# Reading a nanobody interface on ribosomal protein uL18

The surface covered by this binder was a patch of β-strands, together with the loops and the stretch of helix at its edge. It offered aromatic rings, polar side chains and backbone groups available for hydrogen bonding. The patch belongs to bacterial uL18, a protein of the large ribosomal subunit.

The target sequence: MRDKKKRKEELSEKRKKRVREKVKGNSLKPRLTVYKSLNHIYAQLIDDEEQSTLLGASSLSPEIRKSLNDKQNKTQISKTVGNYVAKLAKEKGIILVVFDRNRYRYHGRIRSLAEGAREGGLKF

The starting binder, a nanobody (VHH): QVQLVESGGGLVQPGRSLRLSCAASGYTISEAAVAWYRQAPGKQRELVASILLNGLTFYADSVKGRFTISRDNGKNTVYLQMNSLKPEDTAVYYCNVPDYDYWGQGTQVTVSS

A model of the two together, with the target as the first chain:
Amino acid sequence: MRDKKKRKEELSEKRKKRVREKVKGNSLKPRLTVYKSLNHIYAQLIDDEEQSTLLGASSLSPEIRKSLNDKQNKTQISKTVGNYVAKLAKEKGIILVVFDRNRYRYHGRIRSLAEGAREGGLKF
Amino acid sequence: QVQLVESGGGLVQPGRSLRLSCAASGYTISEAAVAWYRQAPGKQRELVASILLNGLTFYADSVKGRFTISRDNGKNTVYLQMNSLKPEDTAVYYCNVPDYDYWGQGTQVTVSS
């Protein structure tokens, strides 16, 4: 039987790595976090100090969803969502954010969302 | 054969509450995002609320603070709790699984004195 103490230390170290890499935001510089599913992408600005969502955008909105069909370029849709979340942020006076790509690689739809957000005026 | 069945709509007075249910069959509701949309007569369908696999929720500004989306995996059902209802909330409400474009038939909510 493997040493229970050693296994516990290994799990604790893994959790510490995640915490060291975890991005946090606040009301002045909120965290722009992204989640993607098979056919949709979601973005939210989060104030981690208040544990609240300040605003969000996704490909679920009817305007964006009309563009989403069987010929749809998911990368271009992701860029559009990024632009829209930046527009909403600007309306609330938010320019500086901390980008949180979660466990996703910075490419494809995630990168396109980030590029759209920068083009829309967010800085990160 | 996937079915989404909405229920819980009706005629209520302003300020009252309703809870809509979206029961799924042929599909496990916990495996995808679920959204509620609504469409008032003569208006475009709008996103009301969504709940993601990781539990994150989104609400339209017009319903934030009044509506709550939730999921009961044991009953394979998503709910929309609608409090402090206003005449502007009058619409047909639709349950949707966005990744596969599954839609329910809709349930009518009418808020009128």

All structures and binding effects described here were computational predictions, not measurements. Residues are numbered sequentially along each chain, without an antibody numbering scheme.

In the starting model, the binder's CDR2 lay against the strands at target Tyr35, Tyr42, Gln44 and Gly56. CDR3 reached the target segment from Ser37 to His40, as well as Leu60 and Arg65. The framework also took part: binder Tyr37 formed hydrogen bonds with target Arg65 and the backbone of Leu60, and binder Leu47 rested against that same leucine. Each variant was built from the best design so far, called the baseline, and compared with it.

## 1. D101H

Binder Asp101, in CDR3, formed a salt bridge with target Arg65. Replacing it with histidine was predicted to be very harmful.

The variant could not be placed reliably on the target. Histidine is mostly uncharged near neutral pH and bulkier than aspartate, so it was probably a poor partner for the positive arginine. The starting design remained the baseline.

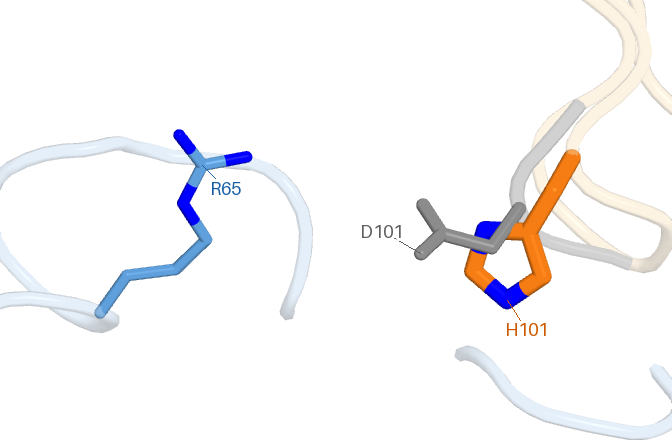
D101H beside target Arg65, with the old side chain in gray, the new one in orange and target residues in blue. Dashes in these pictures mark polar contacts in a single prediction; only those that persist from model to model count as bonds in the text.

## 2. P98L

Pro98 of CDR3 sat against target His40 and Leu60, and its backbone formed a hydrogen bond with His40. With leucine here, the nanobody was predicted to bind far more weakly.

No dependable binding geometry emerged, and the mutation was dropped. Leucine is hydrophobic, but it lacks the compact ring that restricts proline's backbone. That ring may have helped shape the loop for its contacts.

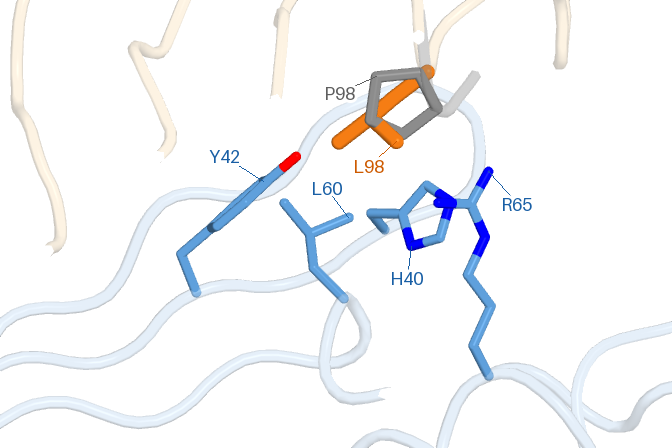
P98L overlaid on the earlier design's pose, with target His40, Tyr42, Leu60 and Arg65.

## 3. D99Q

Binder Asp99, also in CDR3, hydrogen-bonded to target Ser37 and to the backbone of Leu38 and Asn39. It also lay against Leu38, and its own backbone bonded to Asn39. Mutation to glutamine was expected to reduce affinity sharply.

The position of this variant on the target was uncertain. A short carboxylate is well suited to accepting hydrogen bonds from a hydroxyl and backbone NH groups at a turn. Glutamine, neutral and one carbon longer, probably could not reproduce that arrangement, and the aspartate stayed.

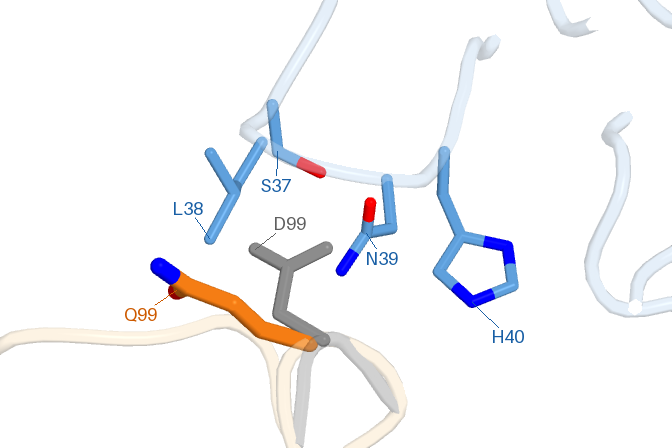
D99Q superimposed on the earlier design's pose, next to target Ser37, Leu38, Asn39 and His40.

## 4. N96D

At the base of CDR3, binder Asn96 made a hydrogen bond with target Arg65. The change to aspartate was computed to be strongly unfavorable.

An acid near an arginine might seem attractive, yet the model gave no trustworthy complex. The loop already carried Asp99 and Asp101, so a further negative charge may have disturbed its shape, although the contacts alone did not explain the result. The baseline was unchanged.

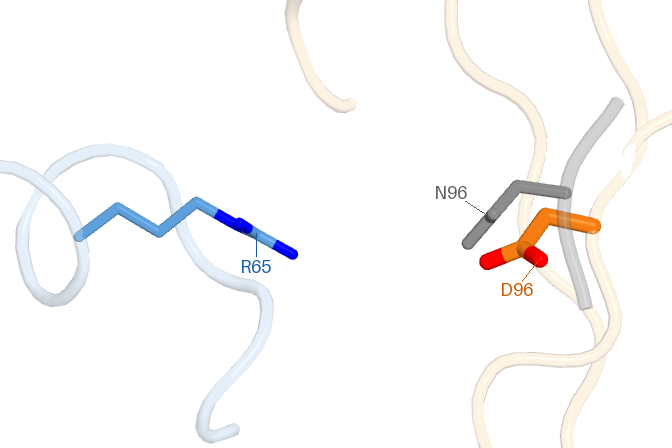
N96D shown with target Arg65.

## 5. L52I/L53M

These mutations altered neighboring residues in CDR2. Binder Leu52 rested against target Tyr35 and Tyr42, whereas Leu53 only grazed Tyr35. Together, the mutations were expected to enhance affinity.

Ile52 kept contact with both tyrosines, Met53 reached target Ser37, and binder Asn54 gained a hydrogen bond to Tyr35. The long, flexible methionine may have filled space that leucine could not, while the β-branched isoleucine may have steadied the loop. Neither was tested alone, so the credit belonged to the pair. Both were carried into the new baseline.

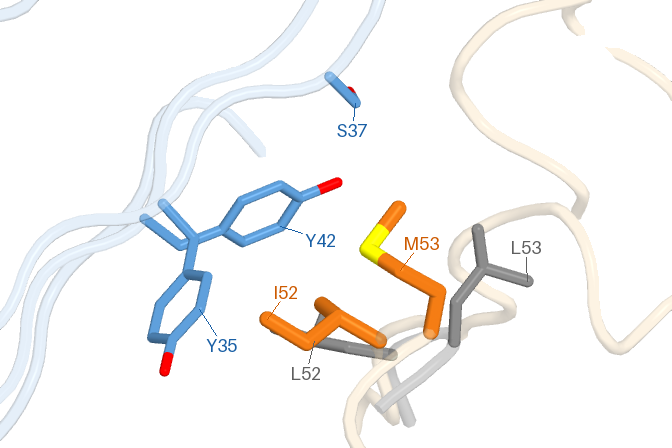
L52I/L53M with target Tyr35, Ser37 and Tyr42.

## 6. N54Y

In this baseline, Asn54 of CDR2 both touched target Tyr35 and hydrogen-bonded to it. Introducing tyrosine was predicted to diminish binding severely.

The variant had no well-defined place on the target. A large ring may have been hard to accommodate where a small amide had fitted, and asparagine also tolerates turn conformations that strain larger residues. Asn54 was retained.

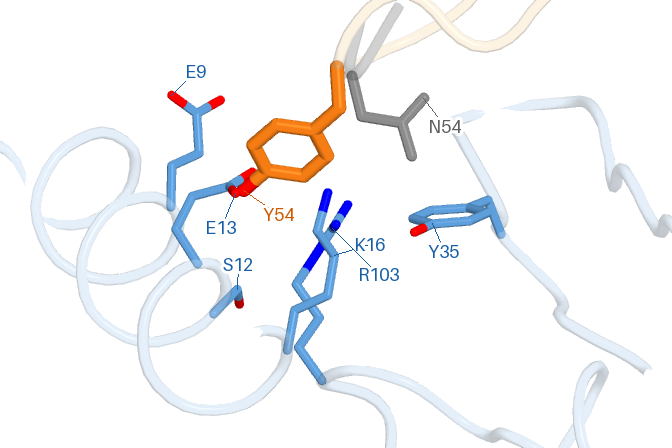
N54Y laid over the earlier design's pose, with target Glu9, Ser12, Glu13, Lys16, Tyr35 and Arg103.

## 7. D99S

Binder Asp99 still held its hydrogen bonds to target Ser37, Leu38 and Asn39 when it was changed to serine. The prediction was for much weaker binding.

The complex could not be modelled with confidence, and the mutation was discarded. Serine is small and polar, but a single hydroxyl cannot span the same partners as a carboxylate. Alongside the glutamine result, this suggested that polarity alone was insufficient.

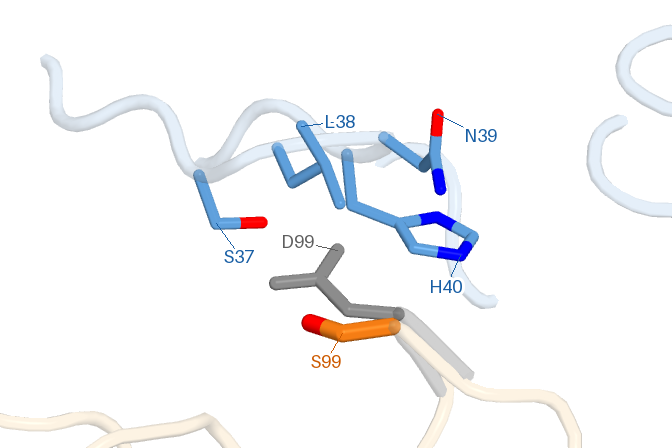
D99S placed on the earlier design's pose, beside target Ser37, Leu38, Asn39 and His40.

## 8. N96G/V97I

Neither Asn96 nor Val97 of CDR3 touched the target consistently in the current baseline, where the earlier bond from Asn96 to Arg65 was no longer stable. The double mutation was predicted to be harmful.

Gly96 and Ile97 made no lasting contacts either, but the neighboring Pro98 lost its contact with target His40. The effect was therefore probably indirect: glycine may have loosened the loop, or the larger isoleucine may have shifted it. The two could not be separated, and neither was kept.

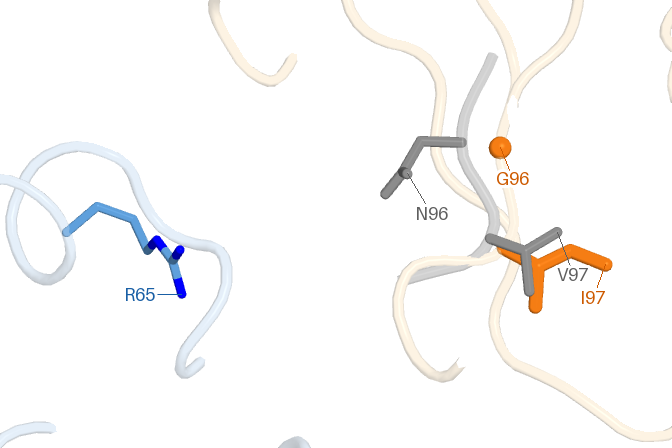
N96G/V97I in relation to target Arg65.

## 9. P98N

Binder Pro98, which lay against target His40 and Leu60, was mutated to asparagine. A large loss of affinity was expected.

The model did not settle on a credible placement. Asparagine removed the backbone restraint and brought a polar amide toward the target's leucine. Because hydrophobic leucine had also fared badly at position 98, losing the ring seemed the likelier common cause. The baseline kept its proline.

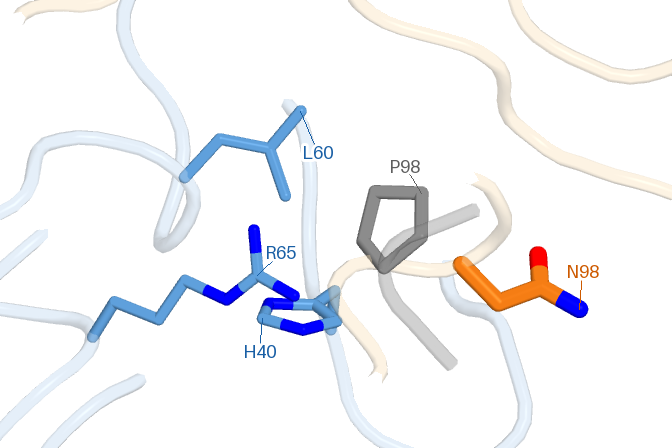
P98N overlaid on the earlier design's pose, near target His40, Leu60 and Arg65.

## 10. A33V

Binder Ala33, in CDR1, touched target Tyr42 with its methyl group. The valine variant was predicted to bind more tightly.

Val33 kept that contact, and binder Phe58 gained one with target Ala57. Meanwhile, binder Tyr37 lost its hydrogen bond to the backbone of target Leu60, and binder Pro98 moved out of contact with target His40. The extra nonpolar bulk probably fitted the tyrosine ring better, with a small reseating of the nanobody whose gains outweighed its losses. A33V joined the baseline.

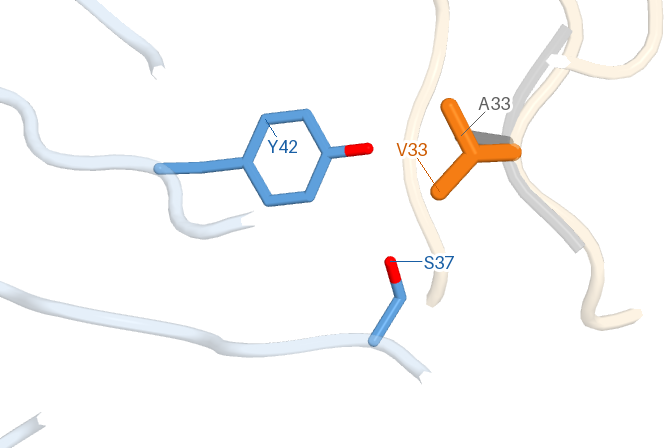
A33V with target Ser37 and Tyr42.

## 11. F58L

Phe58 of CDR2 spread across target Tyr42, Ala43, Gln44, Gly56 and Ala57. Exchanging it for leucine was computed to be highly unfavorable.

Leu58 still reached Gln44, Gly56 and Ala57, but not Tyr42 or Ala43, and binder Met53 lost its contact with target Ser37. Small residues such as glycine and alanine leave a shallow surface on which a ring can lie flat. The branched leucine probably covered it less completely, and it was not adopted.

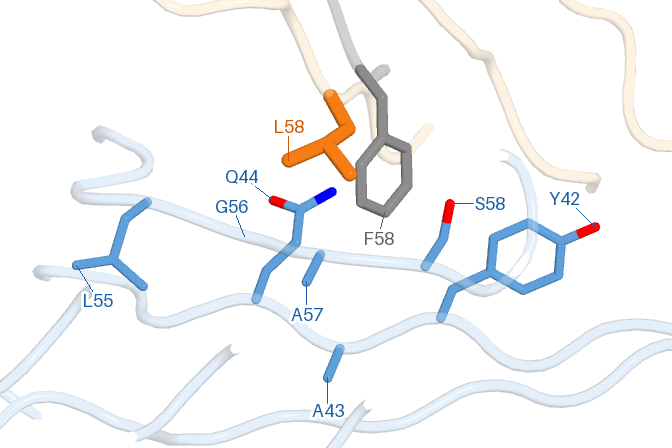
F58L against target Tyr42, Ala43, Gln44, Leu55, Gly56, Ala57 and Ser58.

## 12. F58M

The same phenylalanine, bridging the target's Tyr42–Gln44 and Gly56–Ala57 segments, was changed to methionine. This mutation was expected to reduce affinity greatly.

Met58 preserved every partner except Ala43, so the contacts alone hardly accounted for so large an effect. A thin, flexible chain can reach the same residues as a rigid ring while burying less surface, which may have been the difference. Phe58 stayed in place.

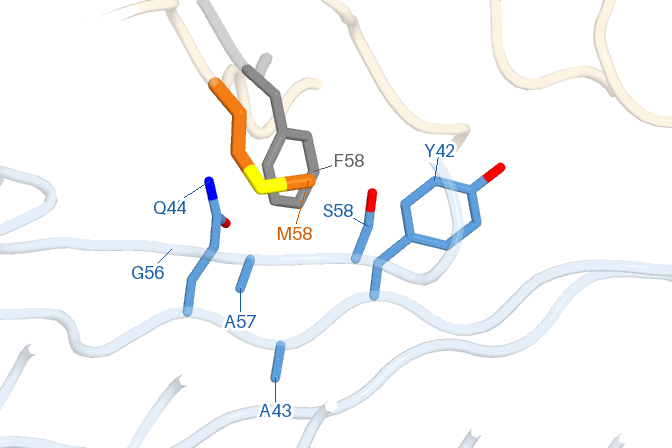
F58M with target Tyr42, Ala43, Gln44, Gly56, Ala57 and Ser58.

## 13. D99T

Binder Asp99 now nestled against target Ser37 and Leu38, with hydrogen bonds to Ser37 and Asn39. Threonine in its place was predicted to diminish binding drastically.

No reliable complex was obtained, so the baseline stood. Threonine offered a hydroxyl and a methyl group but, like glutamine and serine, no charge. This target loop appeared to need the carboxylate's charge, its geometry or both.

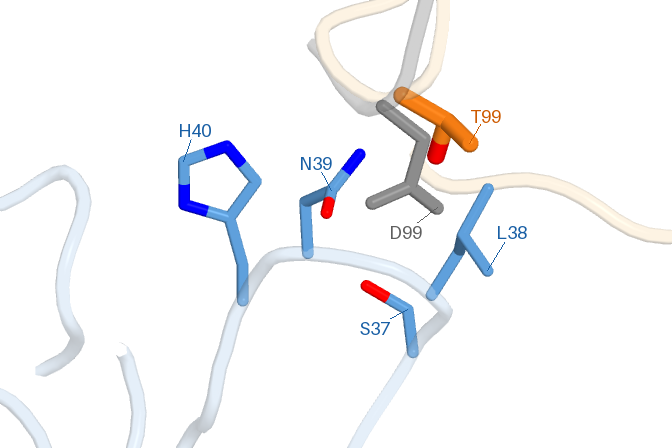
D99T superimposed on the earlier design's pose, with target Ser37, Leu38, Asn39 and His40.

## 14. L56I

Binder Leu56, in CDR2, contacted target Tyr35 and Gln44. Switching to its isomer isoleucine was predicted to boost binding.

Ile56 touched Tyr35 but no longer Gln44. Binder Pro98 regained its contact with target His40, while binder Asn54 lost both its hydrogen bond and its packing with Tyr35. These trades did not clearly explain the gain, though branching nearer the backbone may have favored a better seating of CDR2. They also suggested that the harm from N54Y had involved more than a lost hydrogen bond. L56I was carried forward.

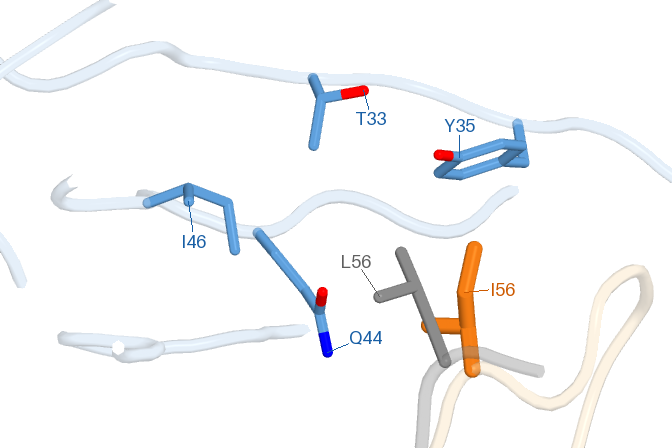
L56I beside target Thr33, Tyr35, Gln44 and Ile46.

## 15. F58E

Binder Phe58 still covered target Tyr42 to Gln44, along with Gly56 and Ala57. Glutamate at this position was predicted to be severely harmful.

Unlike the leucine and methionine variants, this one could not be positioned with any confidence. Glutamate removed the ring and probably put a charge on an uncharged patch, where shedding water would have been costly. The mutation was set aside.

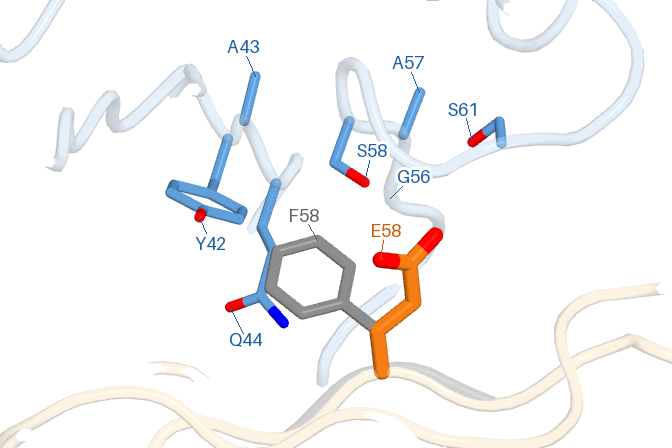
F58E laid over the earlier design's pose, with target Tyr42, Ala43, Gln44, Gly56, Ala57, Ser58 and Ser61.

## 16. P98T

Binder Pro98, again in contact with both target His40 and Leu60, was replaced by threonine. The nanobody was predicted to bind much more weakly as a result.

Its placement on the target was unresolved, and the baseline was retained. Threonine is close to proline in size, but it cannot lock the backbone in the same way. With the leucine and asparagine results, this pointed to the ring as the feature that mattered.

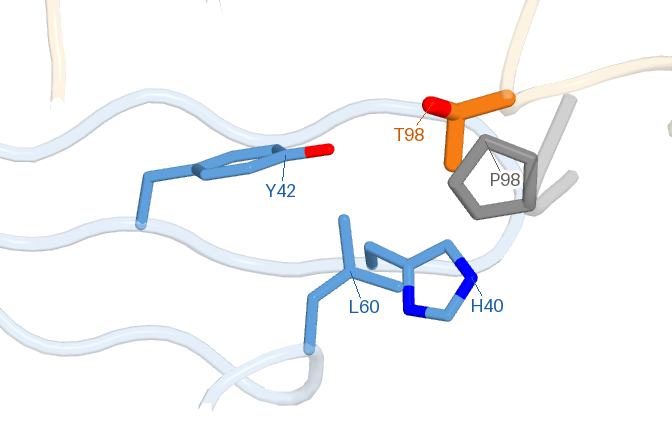
P98T with target His40, Tyr42 and Leu60.

## What the predictions favored on this target

The best design was the baseline established by variant 14, carrying A33V/L52I/L53M/L56I. It was predicted to bind far more tightly than the starting nanobody, and its interface was modelled with confidence.

Its sequence: QVQLVESGGGLVQPGRSLRLSCAASGYTISEAVVAWYRQAPGKQRELVASIIMNGITFYADSVKGRFTISRDNGKNTVYLQMNSLKPEDTAVYYCNVPDYDYWGQGTQVTVSS

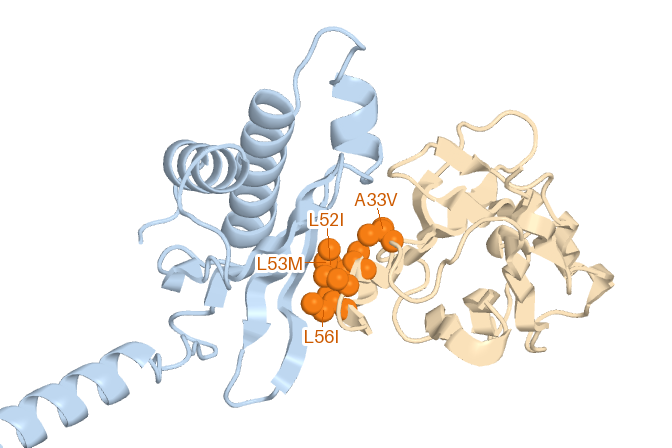
The whole final complex, with the target in pale blue, the binder in pale orange and the side chains that differ from the start as orange spheres.

The predictions favored closely fitted nonpolar side chains around the target's Tyr35 and Tyr42. Binder Val33 met Tyr42, Ile52 met both rings, Met53 met Tyr35 and Ser37, and Ile56 met Tyr35. All the predicted gains came from modest hydrophobic changes in this group.

Elsewhere, the predictions favored keeping particular shapes. The target surface from Tyr42 to Gln44 and Gly56 to Ala57 suited the aromatic ring of binder Phe58, with the backbone of binder Thr57 hydrogen-bonded to Gln44. The target's Ser37–Asn39 segment suited the short carboxylate of binder Asp99, with binder Tyr100 alongside against Leu38. Target His40 and Leu60 suited the rigid ring of binder Pro98, while framework Leu47 covered target Leu60 and Pro62.

The changes to avoid, by these predictions, were aliphatic or acidic replacements for binder Phe58, neutral polar substitutes for Asp99, loss of the Pro98 ring and a bulky tyrosine at 54. D101H, N96D and N96G/V97I were also computed to be unfavorable, even though none of these positions appeared among the final contacts. That argued for preserving the residues that flank the contacting part of CDR3 as well.